Side-chain changes in a minibinder for an AraC-type arabinose-binding domain

The starting design is a helical minibinder of 90 residues, modelled against a bacterial protein containing an AraC-type arabinose-binding/dimerisation domain. All structures and binding effects described here, however plausible, are computed and not measured.

Target sequence: MDPVPIYTPSDWLHDATRPPAAPFGSAGRFAVPLHGGRFDRHFHDTAELWFVAEGRAKILVDGAERYVQSGDIVLTLAGDEHDFIEVYETVRGFFAESPVPPGGRGGHRHTDPGLAAGHDVPTRPLPGDFPARHGDGAARKGTA

Starting design: LEELKRKFLDMLSPTVREKIEKFVKAQGPGGAVDLLQKAMDAYRDPLGSIDAYLDLMEFSDEEKAEVKKVIVKFVKENLSELFEKVEVNV

Predicted complex (target, then binder):
Amino acid sequence: MDPVPIYTPSDWLHDATRPPAAPFGSAGRFAVPLHGGRFDRHFHDTAELWFVAEGRAKILVDGAERYVQSGDIVLTLAGDEHDFIEVYETVRGFFAESPVPPGGRGGHRHTDPGLAAGHDVPTRPLPGDFPARHGDGAARKGTA
Amino acid sequence: LEELKRKFLDMLSPTVREKIEKFVKAQGPGGAVDLLQKAMDAYRDPLGSIDAYLDLMEFSDEEKAEVKKVIVKFVKENLSELFEKVEVNV
């Protein structure tokens, strides 16, 4: 049996590199930088997890705006429209996406065709109601 | 980022290049970022995201096929630099 693949920043898990038995459609890195970040509000036919490794932002998922930061995991189910609304500290993370379901397709879908062009993700000062960093009052050892 | 955009555009036929250049310029400063993000998205999901973006430019099916083929090659050849400079939209 061949060794399990290790995917790198320049060699993502996606259709061209996926072993047939893999229960994922794609996986890789993502980021939303301070200043000049862009994002297109969209949904997928797939489900997706985002593992936020660094940063702080406000996102939209299925009509609800939520703060996210280092340590958070976001789930978007098929049909959940999502977006990045504001960025406070550069966000970096990893994503994993389900296989494309029967009758579906990969990639972004838009409720309005013009959304495919994308928008600026505004940089803002950290809001006063942003949650404390995870583990600030506890031992930081054992966190990534 | 403008260097990566230029590299991508140089791989296209003149007609397709001109259509993309016109659209990207009309989007303003963010247009180059959008283009390269769409290239990254298409590498990840070649059948999906790029069609919606290209539909904004009124391409024929043949022109879309050209763009998709070029995207795969462009991203594969420049992936490290793209990853450093361009973000994937989850």
């Amino acid at each position: 049996m061949d060794p399990v693949p290790i995917y790198t920043p320049s060699d993502w898990l996606h259709d061209a590199t996926r072993p047939p038995a893999a229960p994922f459609g794609s996986a890789g890195r993502f980021a939303v930088p301070l200043h000049g970040g862009r994002f297109d509000r969209h949904f997928h036919d797939t489900a997706e997890l985002w593992f936020v490794a660094e940063g702080r932002a406000k996102i939209l998922v299925d009509g609800a705006e939520r703060y996210v930061q280092s340590g958070d995991i976001v789930l978007t189910l098929a049909g959940d429209e999502h977006d990045f609304i504001e960025v406070y500290e550069t966000v970096r993370g990893f994503f994993a996406e389900s296989p494309v379901p029967p009758g579906g397709r990969g990639g972004h879908r838009h409720t309005d065709p013009g959304l495919a062009a994308g928008h600026d993700v505004p940089t803002r000062p950290l809001p006063g109601d942003f949650p404390a960093r995870h583990g600030d009052g506890a031992a930081r050892k054992g966190t990534a | 980022l403008e260097e990566l955009k230029r590299k991508f555009l140089d791989m296209l036929s003149p007609t397709v290049r001109e259509k993309i250049e016109k659209f990207v310029k009309a989007q303003g400063p963010g247009g180059a970022v959008d283009l390269l993000q769409k290239a990254m998205d298409a590498y990840r999901d070649p059948l999906g995201s790029i069609d919606a973006y290209l539909d904004l430019m009124e391409f024929s099916d043949e022109e879309k096929a050209e763009v998709k083929k070029v995207i795969v090659k462009f991203v594969k050849e420049n992936l490290s630099e793209l990853f450093e400079k361009v973000e994937v939209n989850v």

The binder's third helix runs past target Arg38, Trp12 and His14, with binder Arg44 forming salt bridges to target Glu48 and Glu97. The fourth helix lies against target His108, Ala116 and Ala117, and the fifth meets target Pro9, Ser10 and Trp12. The tail ends with Val90 among target Phe30, Phe39, Trp50 and Phe95. Each mutant is compared with its parent, the best design up to that point.

With phenylalanine in place of Asp45 and leucine in place of Phe83, the complex is predicted to form far less readily. In the parent, Asp45 lies against target Gly106 and Gly107, and Phe83 against target Pro9 and Trp12. The mutant cannot be placed reliably. A ring may crowd the glycine loop, but the two changes cannot be separated.

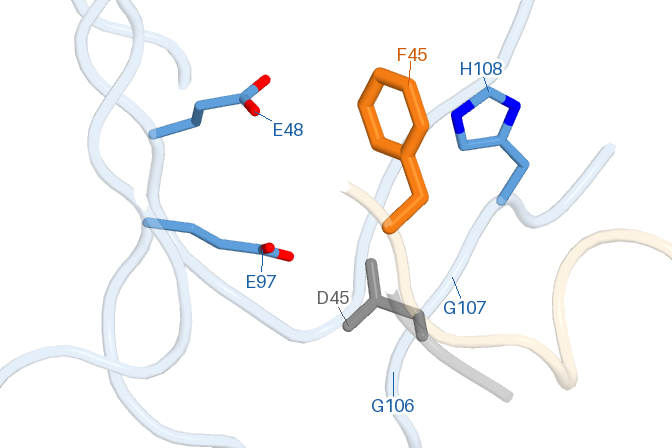
Phenylalanine (orange) in place of Asp45 (gray), overlaid on the parent's pose, with target Glu48, Glu97, Gly106, Gly107 and His108 in blue. Throughout, dashed lines are the polar contacts of just the one model drawn; a bond that most other predictions lack is treated as absent in the text.

Introduced into the parent, glutamate in place of Asp61 leaves predicted binding about the same. Neither side chain, on the fifth helix, touches the target consistently, and the charge is preserved. The parent is retained.

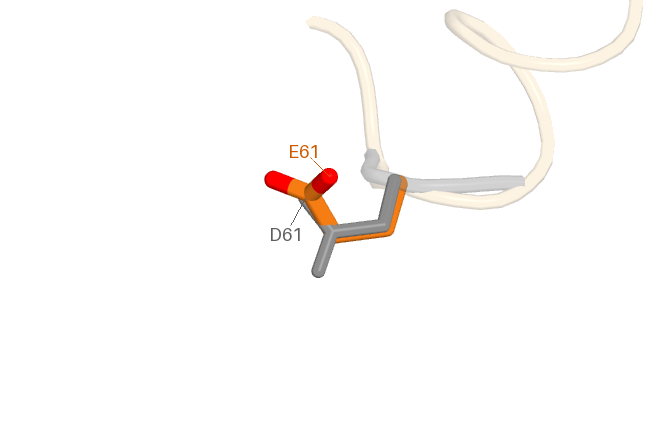
Glutamate in place of Asp61, with no target residue near enough to draw.

For threonine in place of Leu56 and tyrosine in place of Phe83, predicted binding is down. Leu56 covers target Ala116 and Ala117, whereas the shorter threonine only grazes target Pro113. Tyr83 keeps the phenylalanine's contacts, reaches target Arg29 and hydrogen-bonds to target Trp12. Lost hydrophobic packing at position 56 is the likelier cause, though neither change is tested alone.

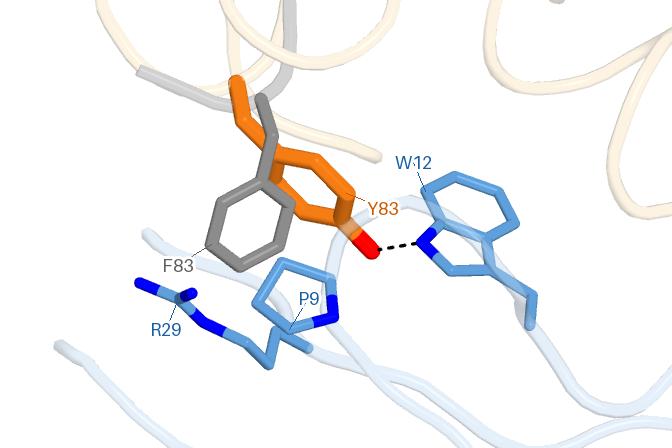
Tyrosine in place of Phe83, with target Pro9, Trp12 and Arg29.

In the calculations, methionine in place of Phe83 appears neutral. The flexible side chain rests on target Ser10 instead of Pro9 and Trp12, suggesting that an aromatic ring is dispensable here. The parent is retained.

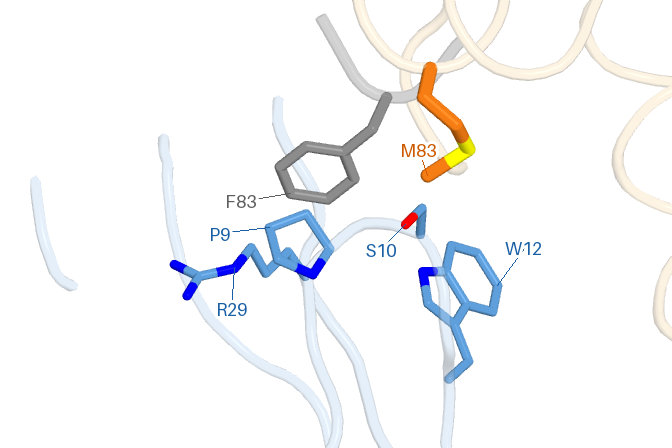
Methionine in place of Phe83, with target Pro9, Ser10, Trp12 and Arg29.

With tyrosine in place of Leu47, computed affinity turns out much lower. The leucine, on the fourth helix, only brushes target Arg105, and the mutant has no dependable bound position. So marginal a contact does not explain the loss; the larger ring may disturb the binder's own packing or the neighbouring target loop.

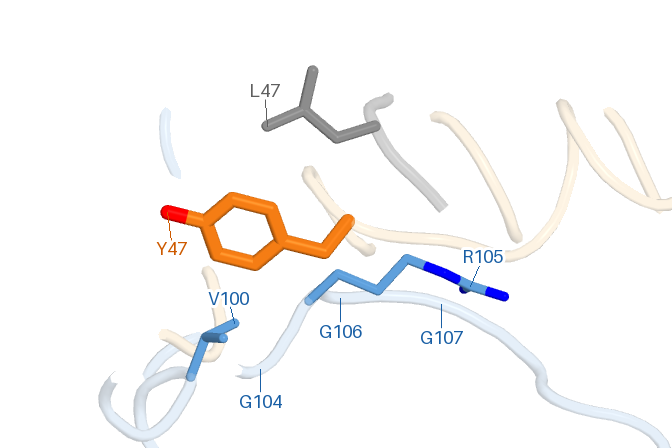
Tyrosine in place of Leu47, overlaid on the parent's pose, with target Val100 and Gly104 to Gly107.

With lysine in place of Gln27 and tryptophan in place of Tyr53, the modelled complex forms less readily. Position 27, on the second helix, skims target Ala117 either way. Tyr53 sits firmly on that alanine, but tryptophan makes only glancing contact with it and target Ala116. The bulkier ring may fit this surface poorly, although the added charge could also contribute.

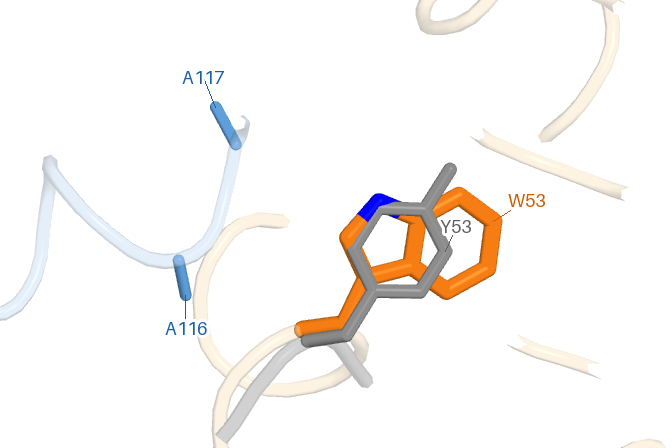
Tryptophan in place of Tyr53, with target Ala116 and Ala117.

Introduced into the parent, valine in place of Ser49 severely impairs predicted binding. The serine lies against target His108, and with valine no convincing complex emerges. A branched side chain may be too wide here, and valine also suits helices poorly.

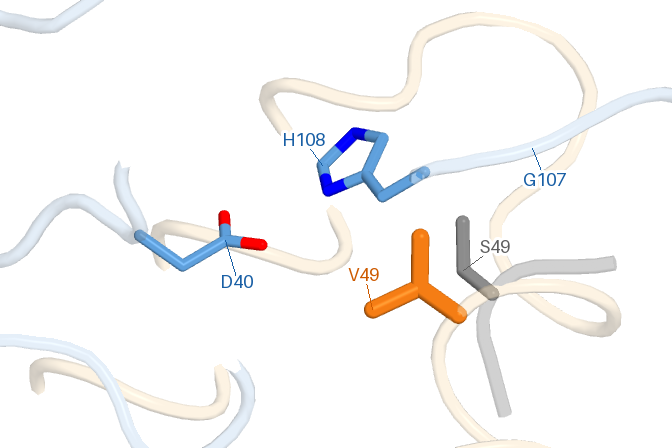
Valine in place of Ser49, overlaid on the parent's pose, with target Asp40, Gly107 and His108.

For tyrosine in place of Asp41, methionine in place of Phe83 and glutamine in place of Asn89, predicted binding is up. Asp41 sits close to target Asp40, a like charge, whereas Tyr41 is neutral and rests on target His108. Met83 spans target Pro9, Ser10 and Trp12. Gln89 stays against target Phe39 and hydrogen-bonds to the backbone of target Asp40. Binder Val88 gains a backbone hydrogen bond with target Ala31, while Arg44 loses its salt bridges. Because methionine alone is neutral, the gain probably involves the other changes, with relief of charge repulsion a plausible contributor. This mutant becomes the parent.

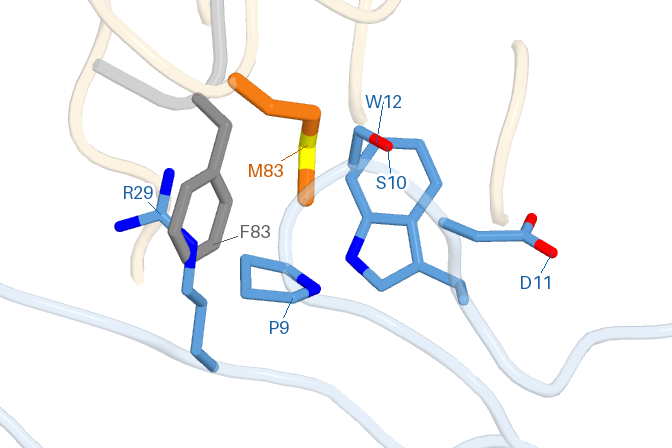
Methionine in place of Phe83, with target Pro9 to Trp12 and Arg29.

In the calculations, phenylalanine in place of Met40 appears to compromise binding. Both side chains contact target Trp12, but binder Arg44 loses its contact with target Phe95. The rigid ring may fit less comfortably than methionine and shift the third helix.

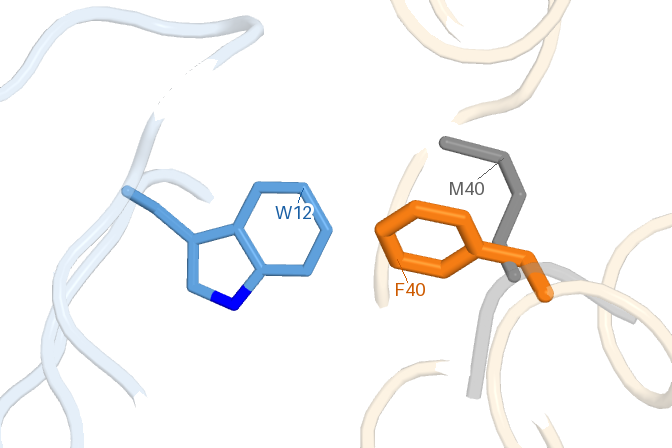
Phenylalanine in place of Met40, with target Trp12.

With phenylalanine in place of Tyr43, computed affinity turns out lower. The ring stays on target His14 and also reaches target Trp12. Binder Arg44 regains its salt bridge to target Glu97 but loses its contact with Trp12 and its backbone hydrogen bond to His14. These mixed shifts do not clearly explain why the hydroxyl matters.

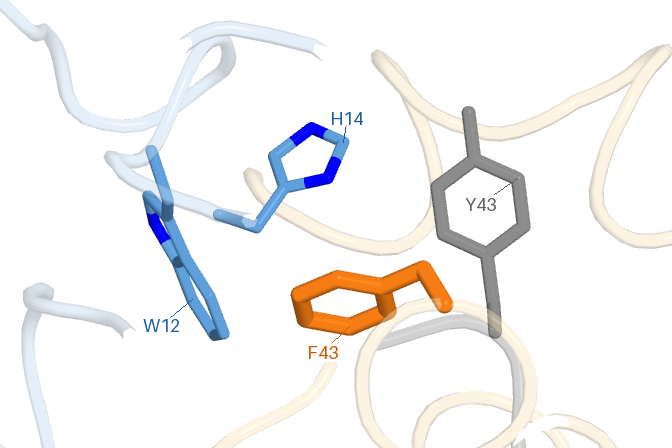
Phenylalanine in place of Tyr43, with target Trp12 and His14.

With glutamine in place of Met83, the complex is predicted to form less readily. Glutamine hydrogen-bonds to the backbone of target Ser10 but gives up target Pro9, Trp12 and Arg29. Since it resembles methionine in length, the result suggests that this patch prefers a nonpolar side chain.

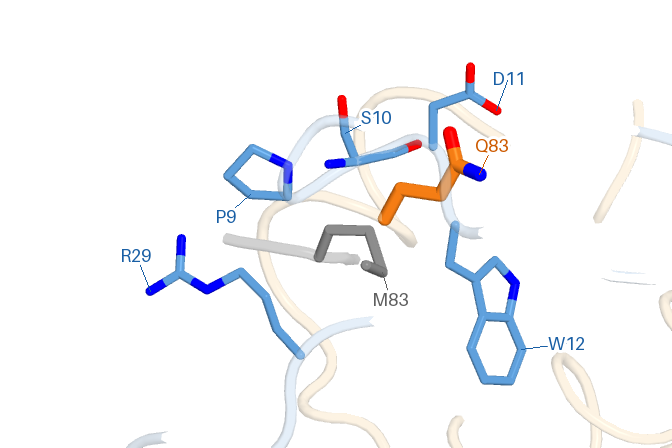
Glutamine in place of Met83, with target Pro9 to Trp12 and Arg29.

Introduced together, alanine in place of Gly48 and aspartate in place of Glu87 boost predicted binding. Position 48 has no lasting target contact either way, though alanine may stabilise the fourth helix. Asp87, in the tail, meets target Ala31 and Pro33 as the glutamate does, and the backbone of binder Val90 gains a hydrogen bond to target His108. Neither change can be credited alone, and both pass into the new parent.

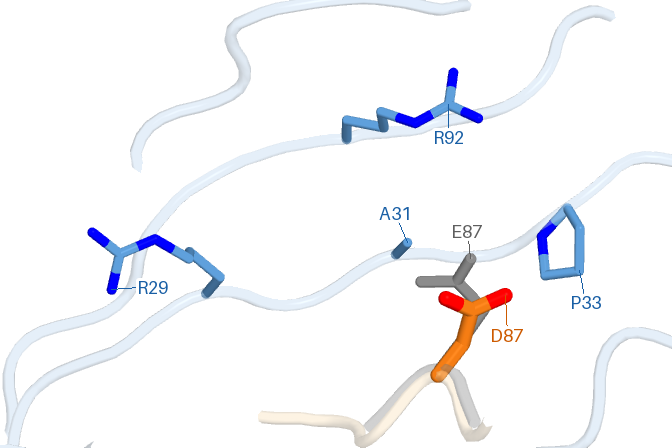
Aspartate in place of Glu87, with target Arg29, Ala31, Pro33 and Arg92.

For glycine in place of Pro46, predicted binding is up. This loop position loses its contact with target Gly106, while binder Gln37 gains a hydrogen bond to the backbone of target Arg38. A more flexible turn may let the adjoining helices settle better. The glycine is carried forward.

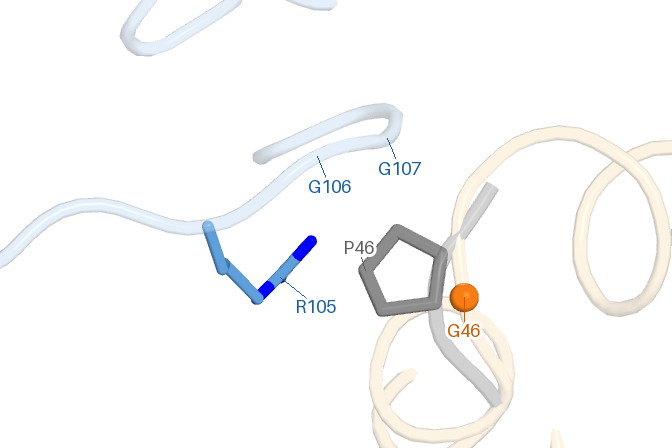
Glycine in place of Pro46, with target Arg105, Gly106 and Gly107.

In the calculations, valine in place of Gly31 combined with leucine in place of Val33 appears to compromise binding severely. Position 31 remains at the fringe of target Arg38, but Leu33 loses the valine's contact with that arginine, and the hydrogen bond from binder Gln37 disappears. Added bulk may distort the start of the third helix; either change could be responsible.

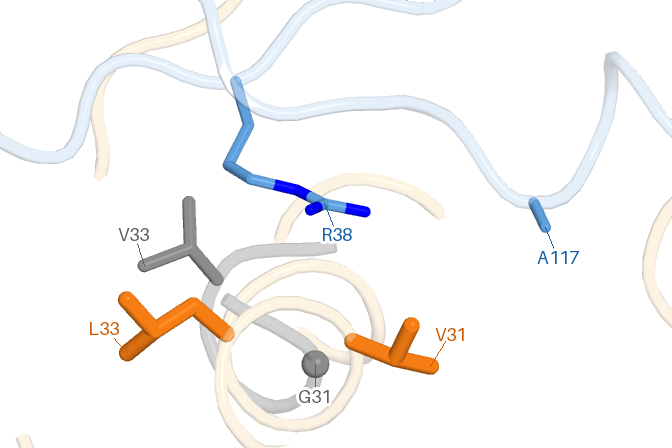
Leucine in place of Val33 and valine in place of Gly31, with target Arg38 and Ala117.

With methionine in place of Val88, computed affinity is essentially unchanged. Both residues touch target Trp12 and pair with the backbone of target Ala31, an interaction that needs no particular side chain. The parent is retained.

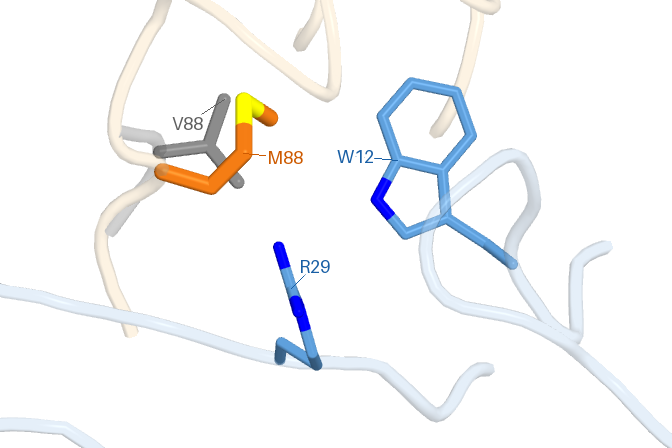
Methionine in place of Val88, with target Trp12 and Arg29.

With lysine in place of Val33, the modelled complex forms about as readily. Lysine keeps the contact with target Arg38 and hydrogen-bonds to the backbone of target Gly36, while binder Val88 slips off target Trp12. The position evidently tolerates a longer side chain, but the parent is retained.

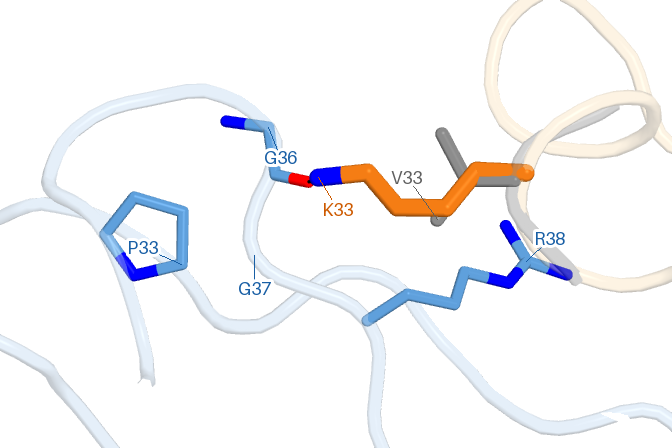
Lysine in place of Val33, with target Pro33, Gly36, Gly37 and Arg38.

The best design overall carries Tyr41, Gly46, Ala48, Met83, Asp87 and Gln89. It is predicted to bind far better than the starting design, with a confidently modelled interface.

Final design: LEELKRKFLDMLSPTVREKIEKFVKAQGPGGAVDLLQKAMYAYRDGLASIDAYLDLMEFSDEEKAEVKKVIVKFVKENLSELMEKVDVQV

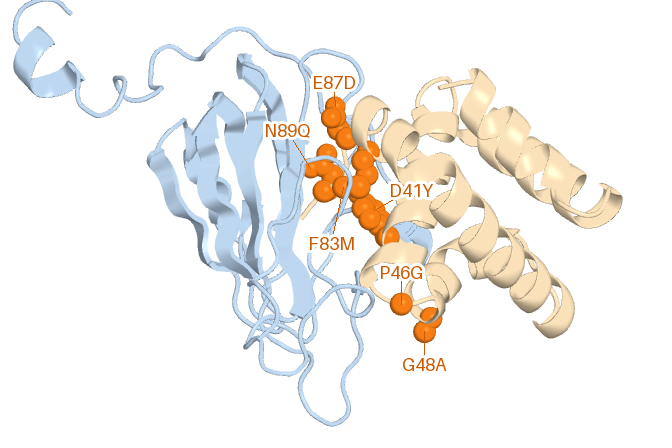
The final complex, with the target pale blue, the binder pale orange and the changed side chains as orange spheres.

The predictions favor a binder that surrounds target Trp12 with nonpolar side chains: methionine at 40, methionine or phenylalanine at 83, and valine or methionine at 88. They favor tyrosine at 43 against target His14, a small serine at 49, and glycine in the turn at 46. Evidence from combined changes supports an uncharged aromatic at 41 against target His108, Tyr53 and Leu56 over target Ala116 and Ala117, and Ala48, Asp87 and Gln89. Binder Asp34 pairing with target Arg38, Arg44 lying on target Trp12 and Phe95, and Val90 filling the aromatic pocket also carry the modelled interface, though none is varied.

The predictions disfavor phenylalanine at 40 or 43, tyrosine at 47, valine at 49 and glutamine at 83. Less certainly, they argue against a negative charge near target Asp40 and added bulk at 31, 45 or 53. An extra side-chain hydrogen bond does not by itself improve predicted binding, particularly where hydrophobic packing is lost.